# Mutating a nanobody against the bacterial antidote protein HigA

Target, a HigA family addiction module antidote protein: MSRQNDRLNPVHPGDVLREDFIKPMGLSAYAVAKAIGATPIAISLICRGKRGVSAEMALKLGRLFNVSPELWIGIQADYDLEIARLHCEKRIERDVHPLAGLQTAAA

Starting nanobody (VHH): EVQLVESGGGLVQPGGSLRLSCAASGRDQNFISRAWYRQAPGKGRELVAGIMASSYREYADSVKGRFTISRDNAKNTLYLQMNSLRPEDTAVYYCAANKTFSGGGPTLDIDFVDYWGQGTLVTVSS

The predicted pose of the binder on its target:
């Protein structure tokens, strides 16, 4: 059927920060860091996909950009889950089984 | 100036599928975000699905798992694949796009959309 490449590539919170906020607004990682009291290195690592967005950082970015902090937390959770699926899902499905009787509670 | 033209609407039975397309024409089509909205008779226009420049996607809760937004940048076309259609999905579907950061951020806010299509009717009925 379709190759594995047909799956959507996981989107890191840093991709969203860089491409959807910083770049369209003409900002820099240094400007964002100064505005929220973070180090430029922390913002740079996030934008390069090498560091996740913590809850505290989500609050700071949400305040700065006037968006819900839940935007950042949700992207991070989606990313972490997709990365785990790519690396671990088949093994987990092989090794871990649903408890008997839970199917009627799932929905 | 950018023009958005939707197609692919029609009559379909409950449980059926439909794929909407939105072709963009005009100069300078580097959008920061694109989306599908819908408006049922007597109701306000609501967001169905959006996609950001990063390719991060968001969906209305009512369509999650049933609808998929996608795009083909080479053809400047946005798609909405609609599966497991229900009568409640009956609406005029509108394509929307932003080229500039305005309003409250990069997500499409209905009050600050730069470009709208003319709409395509989807009717889900027995």
């Amino acid at each position: 059927m379709s190759r594995q490449n047909d799956r959507l590539n996981p989107v890191h919170p840093g991709d969203v920060l860089r491409e959807d906020f910083i770049k369209p607004m003409g900002l820099s990682a240094y400007a964002v860091a100064k505005a929220i009291g973070a180090t430029p290195i922390a913002i740079s690592l996030i934008c390069r996909g090498k560091r996740g967005v913590s809850a505290e950082m989500a609050l700071k970015l949400g305040r700065l950009f006037n968006v819900s902090p839940e935007l950042w937390i949700g992207i991070q959770a989606d990313y972490d889950l997709e990365i785990a699926r790519l690396h671990c899902e088949k093994r987990i499905e092989r090794d871990v089984h649903p408890l008997a009787g839970l199917q009627t509670a799932a929905a | 100036e950018v023009q958005l033209v939707e197609s692919g609407g029609g009559l379909v039975q409950p449980g059926g599928s439909l794929r909407l397309s939105c072709a963009a024409s005009g100069r300078d089509q580097n959008f920061i975000s694109r989306a599908w909205y819908r408006q049922a008779p007597g109701k306000g226009r609501e967001l169905v699905a959006g996609i950001m420049a990063s390719s991060y996607r968001e969906y209305a809760d009512s369509v999650k798992g049933r609808f998929t937004i996608s795009r083909d940048n080479a053809k400047n076309t946005l798609y909405l694949q609609m599966n497991s259609l229900r009568p409640e999905d009956t609406a005029v579907y509108y394509c929307a796009a932003n080229k500039t950061f305005s309003g409250g951020g990069p997500t499409l806010d209905i009050d600050f959309v730069d470009y709208w299509g003319q709409g395509t009717l989807v009717t889900v009925s027995s």

The site was mostly helical, with acidic target residues D15, D20 and D78 among nonpolar ones such as V16, F21, P24, M25 and I75. The binder engaged it chiefly through CDR2 (M52, A53, S54, Y56), along with CDR3 (F101, P106) and CDR1 (I32). Numbering is sequential along each chain and follows no antibody scheme.

All structures and binding outcomes here were computed rather than measured. Each design was made from the best one so far, called the working design.

## Design 1: S54K

Binder S54 lay against target D15 and V16 and made two hydrogen bonds to D20, one through its backbone. With S54K, the binder was expected to bind far less tightly. No reliable pose emerged, suggesting that a long lysine could not replace the compact serine, even beside acidic partners.

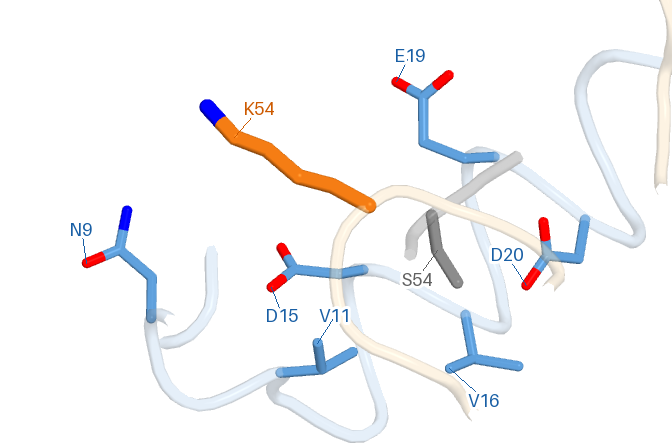
S54K overlaid on the earlier pose, with the old side chain gray, the new one orange and target residues, including D15, V16 and D20, blue. Each close-up shows one of several predicted models, with close polar atoms joined by dashes; the description keeps to bonds found in a majority of the models.

## Design 2: S54M/Y56L/R57F

Besides S54, this design replaced Y56, which touched target V11, V16 and I75 and hydrogen-bonded to D78, and R57, which had no steady contact. Benchmarked against the working design, it ranked far lower for predicted binding. Its placement was uncertain, and the loss of two hydrogen-bonding hydroxyls was a plausible cause.

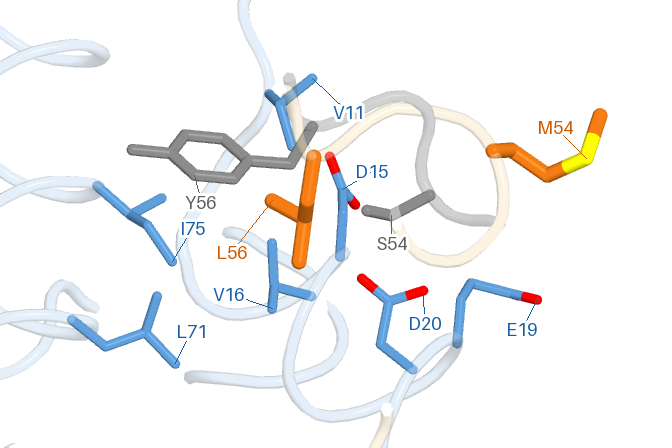
S54M and Y56L overlaid on the earlier pose, near target V16, D20 and I75.

## Design 3: S54R/F101E/G104V

S54 changed together with two CDR3 residues: F101, which rested on target M25, and G104, which grazed target F65. In the model, S54R/F101E/G104V appeared to leave the binder much worse at binding. No dependable pose formed. Losing the serine may have been enough, as in design 1.

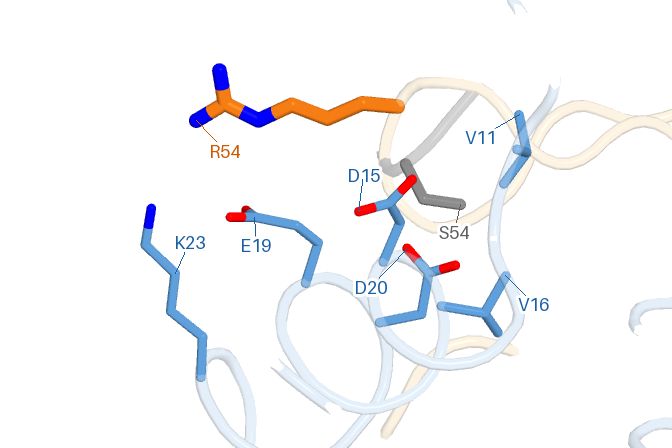
S54R overlaid on the earlier pose, near target D15, E19 and D20.

## Design 4: M52L

In CDR2, M52 leaned on target D20. Swapped into the working design, M52L left predicted binding about the same and was not kept. The pose shifted, but leucine still reached D20, so either side chain could apparently supply that contact.

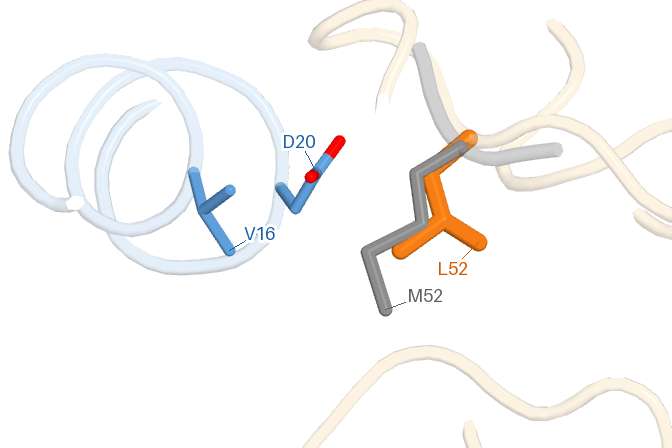
M52L beside target V16 and D20.

## Design 5: F101Y/G104E

These mutations added a hydroxyl to F101, on target M25, and a charge at G104, near target F65. F101Y/G104E appeared to impair modelled binding. Y101 retained the M25 contact, while E104 only brushed target N66 and V67. The new polar groups may have shed water without finding good partners.

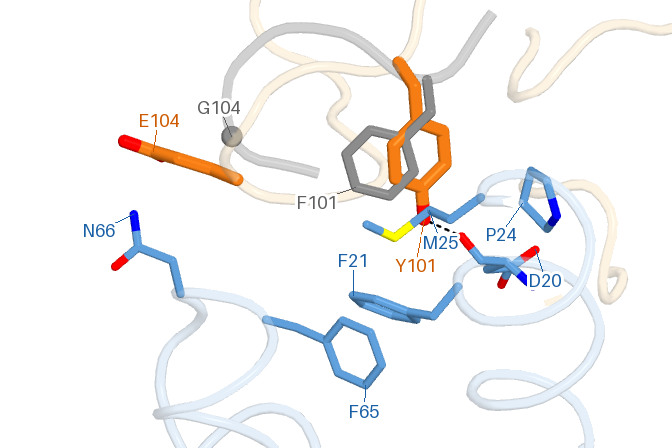
F101Y and G104E with target M25, F65 and N66.

## Design 6: I32N/F101V/L108F

Binder I32 touched target P24, F101 touched target M25, and L108 in CDR3 had no steady partner. In silico, I32N/F101V/L108F was predicted to raise affinity, and it became the working design.

V101 contacted both P24 and M25, N32 only skimmed target D20 and P24, and F108 made no lasting contact. A compact valine may have suited this nonpolar patch better than a ring, although no mutation was tested alone.

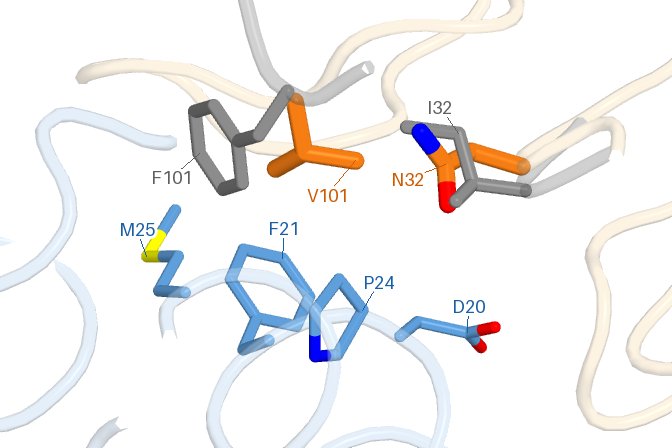
I32N and F101V with target D20, F21, P24 and M25.

## Design 7: G103T

G103 in CDR3 lightly touched target F65 and N66. With G103T, the binder was expected to bind more tightly, and the mutation was carried forward.

Threonine made the same faint contacts, but its surroundings changed. Binder G104 gained a backbone-to-backbone hydrogen bond with target N66, and V101 replaced P106 against target F21. Binder Y56 reached target L71 while losing V11 and its hydrogen bond to D78. Threonine, being less flexible than glycine, may have favored a better loop shape.

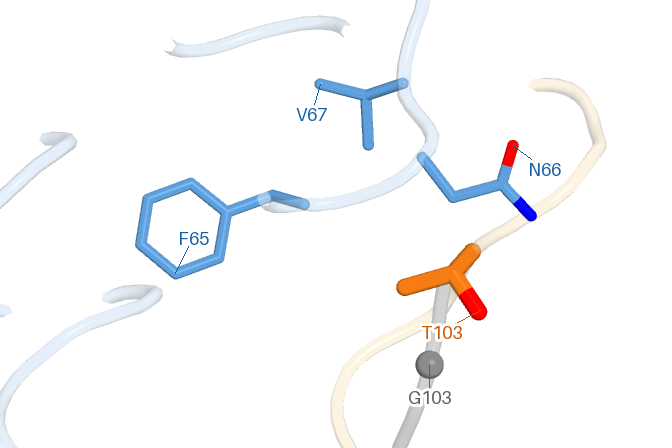
G103T near target F65, N66 and V67, with the old binder overlaid on the new pose.

## Design 8: A53K/E58K

In CDR2, the A53 backbone hydrogen-bonded to target D20, and E58 grazed target L71. Against the working design, A53K/E58K ranked higher for predicted binding, and both mutations were kept.

K53 preserved the backbone bond, and K58 had no steady contact. In the shifted pose, binder M52 gained target V16, Y56 recovered target V11 and its bond to D78, and the contacts gained in design 7 disappeared. Added positive charge may have complemented the acidic site, though neither lysine formed a salt bridge.

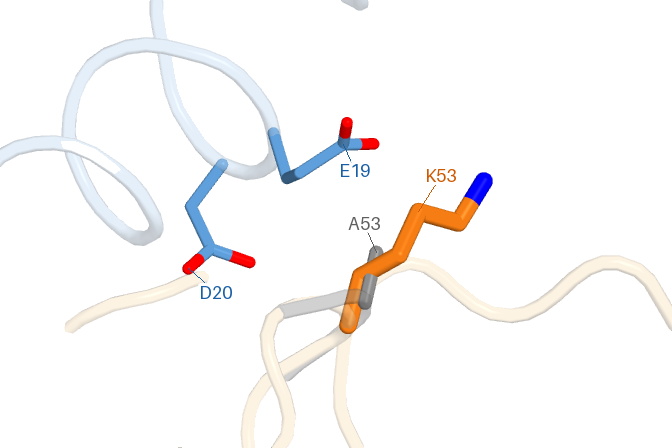
A53K beside target E19 and D20.

## Design 9: Y56M/P106Q

Binder Y56 now lay across target V11, V16, I75 and D78, and P106 met target F21. In the model, Y56M/P106Q appeared to leave the binder far worse at binding. The pose moved, M56 held only V16 and I75, and Q106 had no stable contact. Lost packing and the missing D78 hydrogen bond probably contributed.

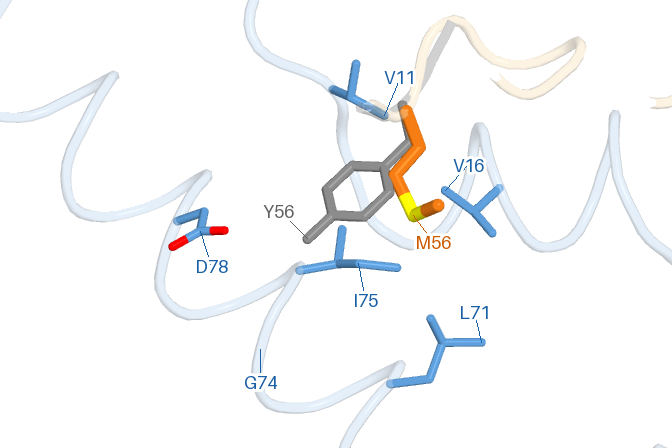
Y56M with target V11, V16, I75 and D78.

## Design 10: T103G/G104A

Since design 8, binder T103 had nestled against target F21, M25 and F65, while G104 had no steady partner. Swapped into the working design, T103G/G104A impaired predicted binding. Both new residues merely brushed target F65, N66 and V67, suggesting that alanine's methyl could not make up for threonine's packing.

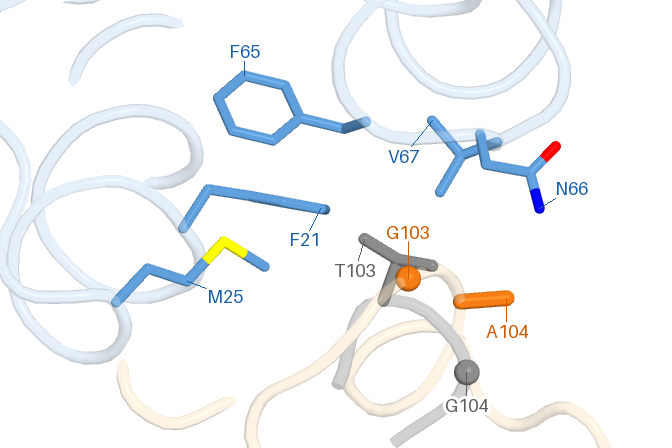
T103G and G104A with target F21, M25, F65, N66 and V67.

## Design 11: Y56D/T103E

Acids replaced Y56, which bonded to target D78, and T103, which sat on target F21, M25 and F65. Y56D/T103E appeared to impair modelled binding severely. No credible pose remained. Carboxylates were probably ill suited to two largely nonpolar patches, one bordered by an aspartate.

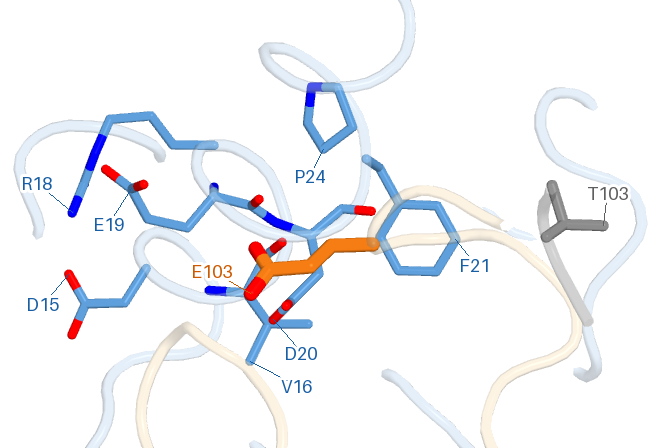
T103E overlaid on the earlier pose, with target D20, F21 and P24.

## Design 12: T103G

This reversion alone removed the side chain touching target F21, M25 and F65. In silico, T103G was expected to lower affinity. Glycine only grazed target F65 and V67, and binder M52 lost target V16, although T107 gained target L71. This isolated threonine's contribution, which likely combined packing with control of loop shape.

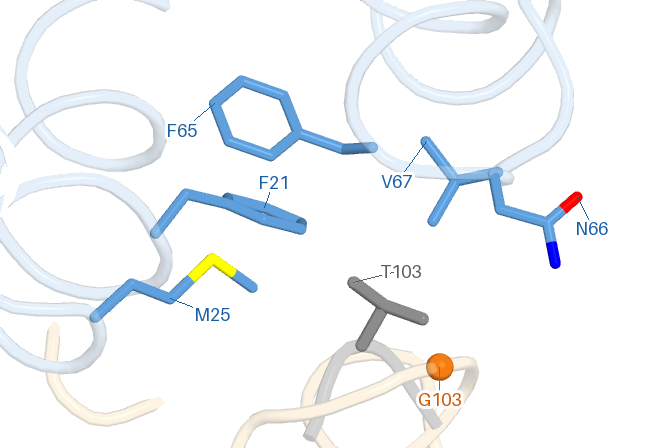
T103G with target F21, M25, F65 and V67.

## Design 13: M52L/S102L

Binder M52 touched target V16 and D20, while S102 in CDR3 skimmed target M25. With M52L/S102L, the binder was expected to bind far less tightly. L52 lost V16 and the pose shifted. L102 reached target F21, but binder T103 and P106 both left it, apparently a poor exchange.

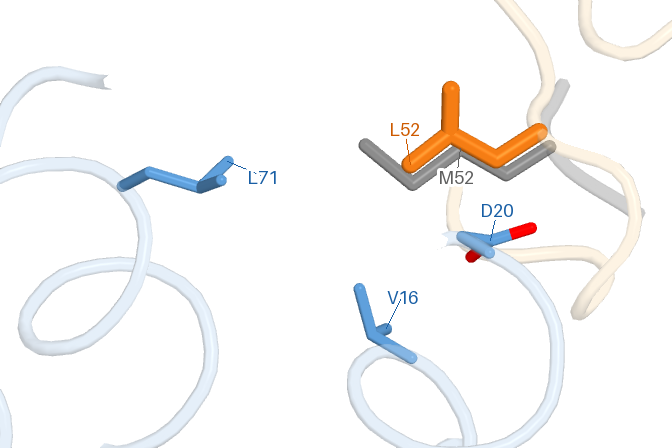
M52L with target V16, D20 and L71.

## Design 14: R57L/P106R

Binder R57 had no steady contact, and P106 rested on target F21. Compared with the working design, R57L/P106R ranked much lower for predicted binding. Neither new residue held the target, and contacts rearranged in CDR2 and CDR3 as the pose moved. Proline's rigid ring may have supported CDR3, but its role was not isolated.

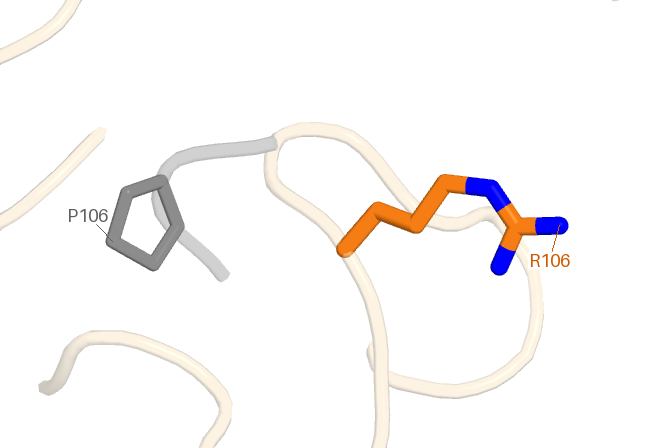
P106R, with the old binder overlaid on the new pose and no target residue near enough to draw.

## Design 15: S55E/Y56E

In CDR2, S55 grazed target V11, and Y56 spanned target V11, V16, I75 and D78. In the model, S55E/Y56E appeared to leave the binder much worse at binding. It could not be placed reliably. Adjacent glutamates probably sacrificed aromatic packing and were repelled by the acidic site.

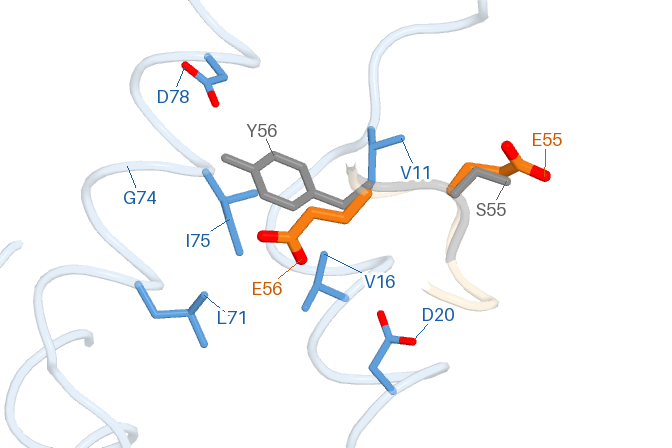
S55E and Y56E overlaid on the earlier pose, near target V11, I75 and D78.

## Design 16: K53G/S54M/Y56W

All three original residues made hydrogen bonds, K53 and S54 to target D20 and Y56 to target D78. K53G/S54M/Y56W appeared to weaken predicted binding greatly. No trustworthy pose resulted. Larger side chains lacking hydroxyls may have fitted poorly at positions 54 and 56, and glycine may have loosened the loop.

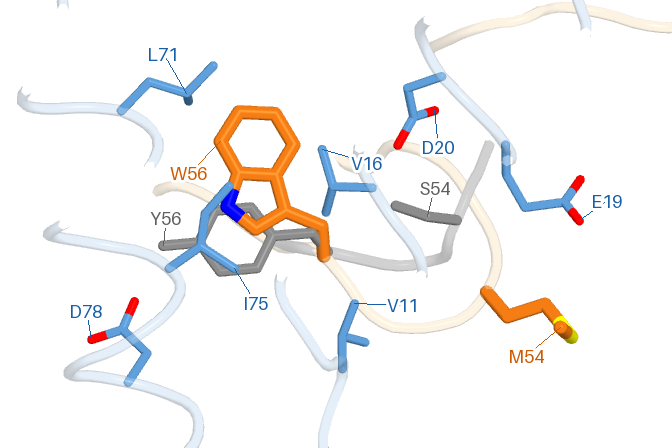
S54M and Y56W overlaid on the earlier pose, near target V16, D20 and D78.

## Design 17: N32G/T103G/F112S

Binder N32 brushed target D20, T103 sat on target F21, M25 and F65, and F112 in CDR3 had no steady partner. In silico, N32G/T103G/F112S was predicted to lower affinity.

G32 still brushed D20, while G103 and S112 made no lasting contact. The shifted pose added hydrogen bonds from binder S55 and R71 to target R7 and D6, respectively. Losing threonine could have explained the decline, as in design 12.

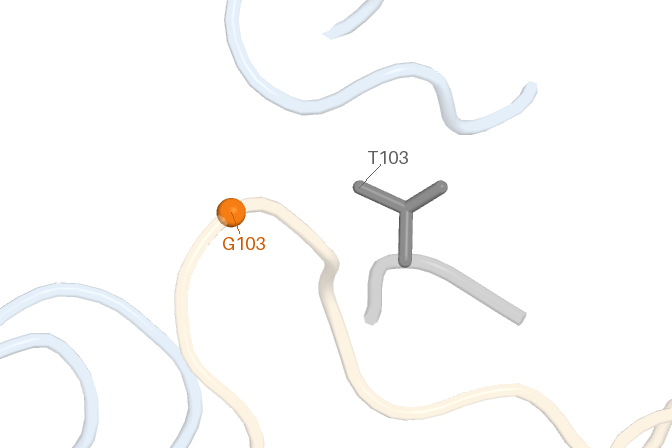
T103G, with the old binder overlaid on the new pose and no target residue within drawing range.

## Design 18: M52L

M52L was tried alone again, with methionine now touching target V16 as well as D20. Swapped into the working design, it sharply impaired predicted binding.

Leucine kept only D20. As the pose shifted, binder Y56 lost its packing against target D78, and T103 left target F21 and M25. The same mutation had been neutral in design 4, so methionine's longer reach seemed to matter once the pose brought V16 within range.

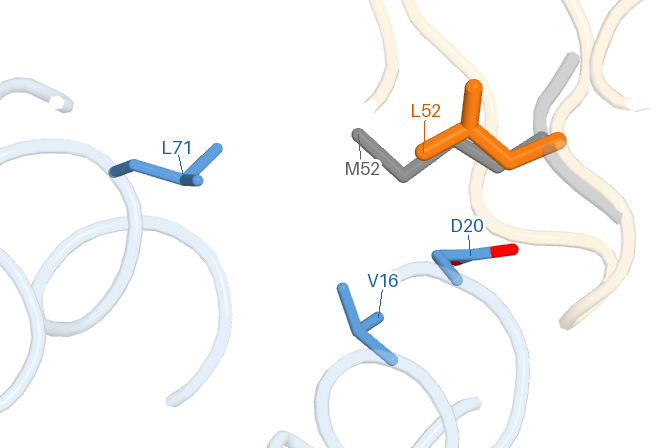
M52L near target V16, D20 and L71.

## The final design: I32N/A53K/E58K/F101V/G103T/L108F

Design 8 was the best overall. It ranked far above the start for predicted binding, and its interface was modelled with confidence.

Final sequence: EVQLVESGGGLVQPGGSLRLSCAASGRDQNFNSRAWYRQAPGKGRELVAGIMKSSYRKYADSVKGRFTISRDNAKNTLYLQMNSLRPEDTAVYYCAANKTVSTGGPTFDIDFVDYWGQGTLVTVSS

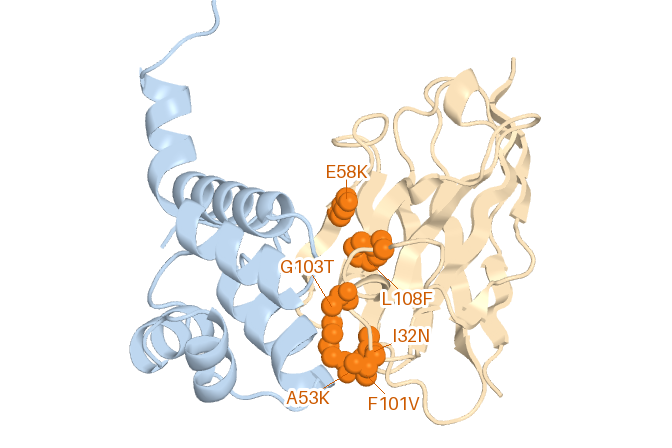
The final complex, with the target pale blue, the binder pale orange and side chains that differ from the start as orange spheres.

## What this target wants from a binder

The predictions favored a CDR2 anchored on two target aspartates. Target D20 took hydrogen bonds from the backbone at binder position 53 and from a small serine at 54. Tyrosine at 56 offered a hydroxyl to target D78 and a ring to V11, V16 and I75, while methionine at 52 spanned target V16 and D20. Lysines at 53 and 58 were favored as a pair.

In CDR3, the predictions favored compact side chains on nonpolar surface: valine at 101 on target P24 and M25, threonine at 103 on target F21, M25 and F65, and proline at 106 on target F21. Binder T107, never varied, rested on target V67.

The predictions argued against long side chains at 54, glycine at 103 and, in the final pose, leucine at 52. Replacing Y56 or P106 and adding acidic residues to the interface were also disfavored, although those mutations were only tried in combinations.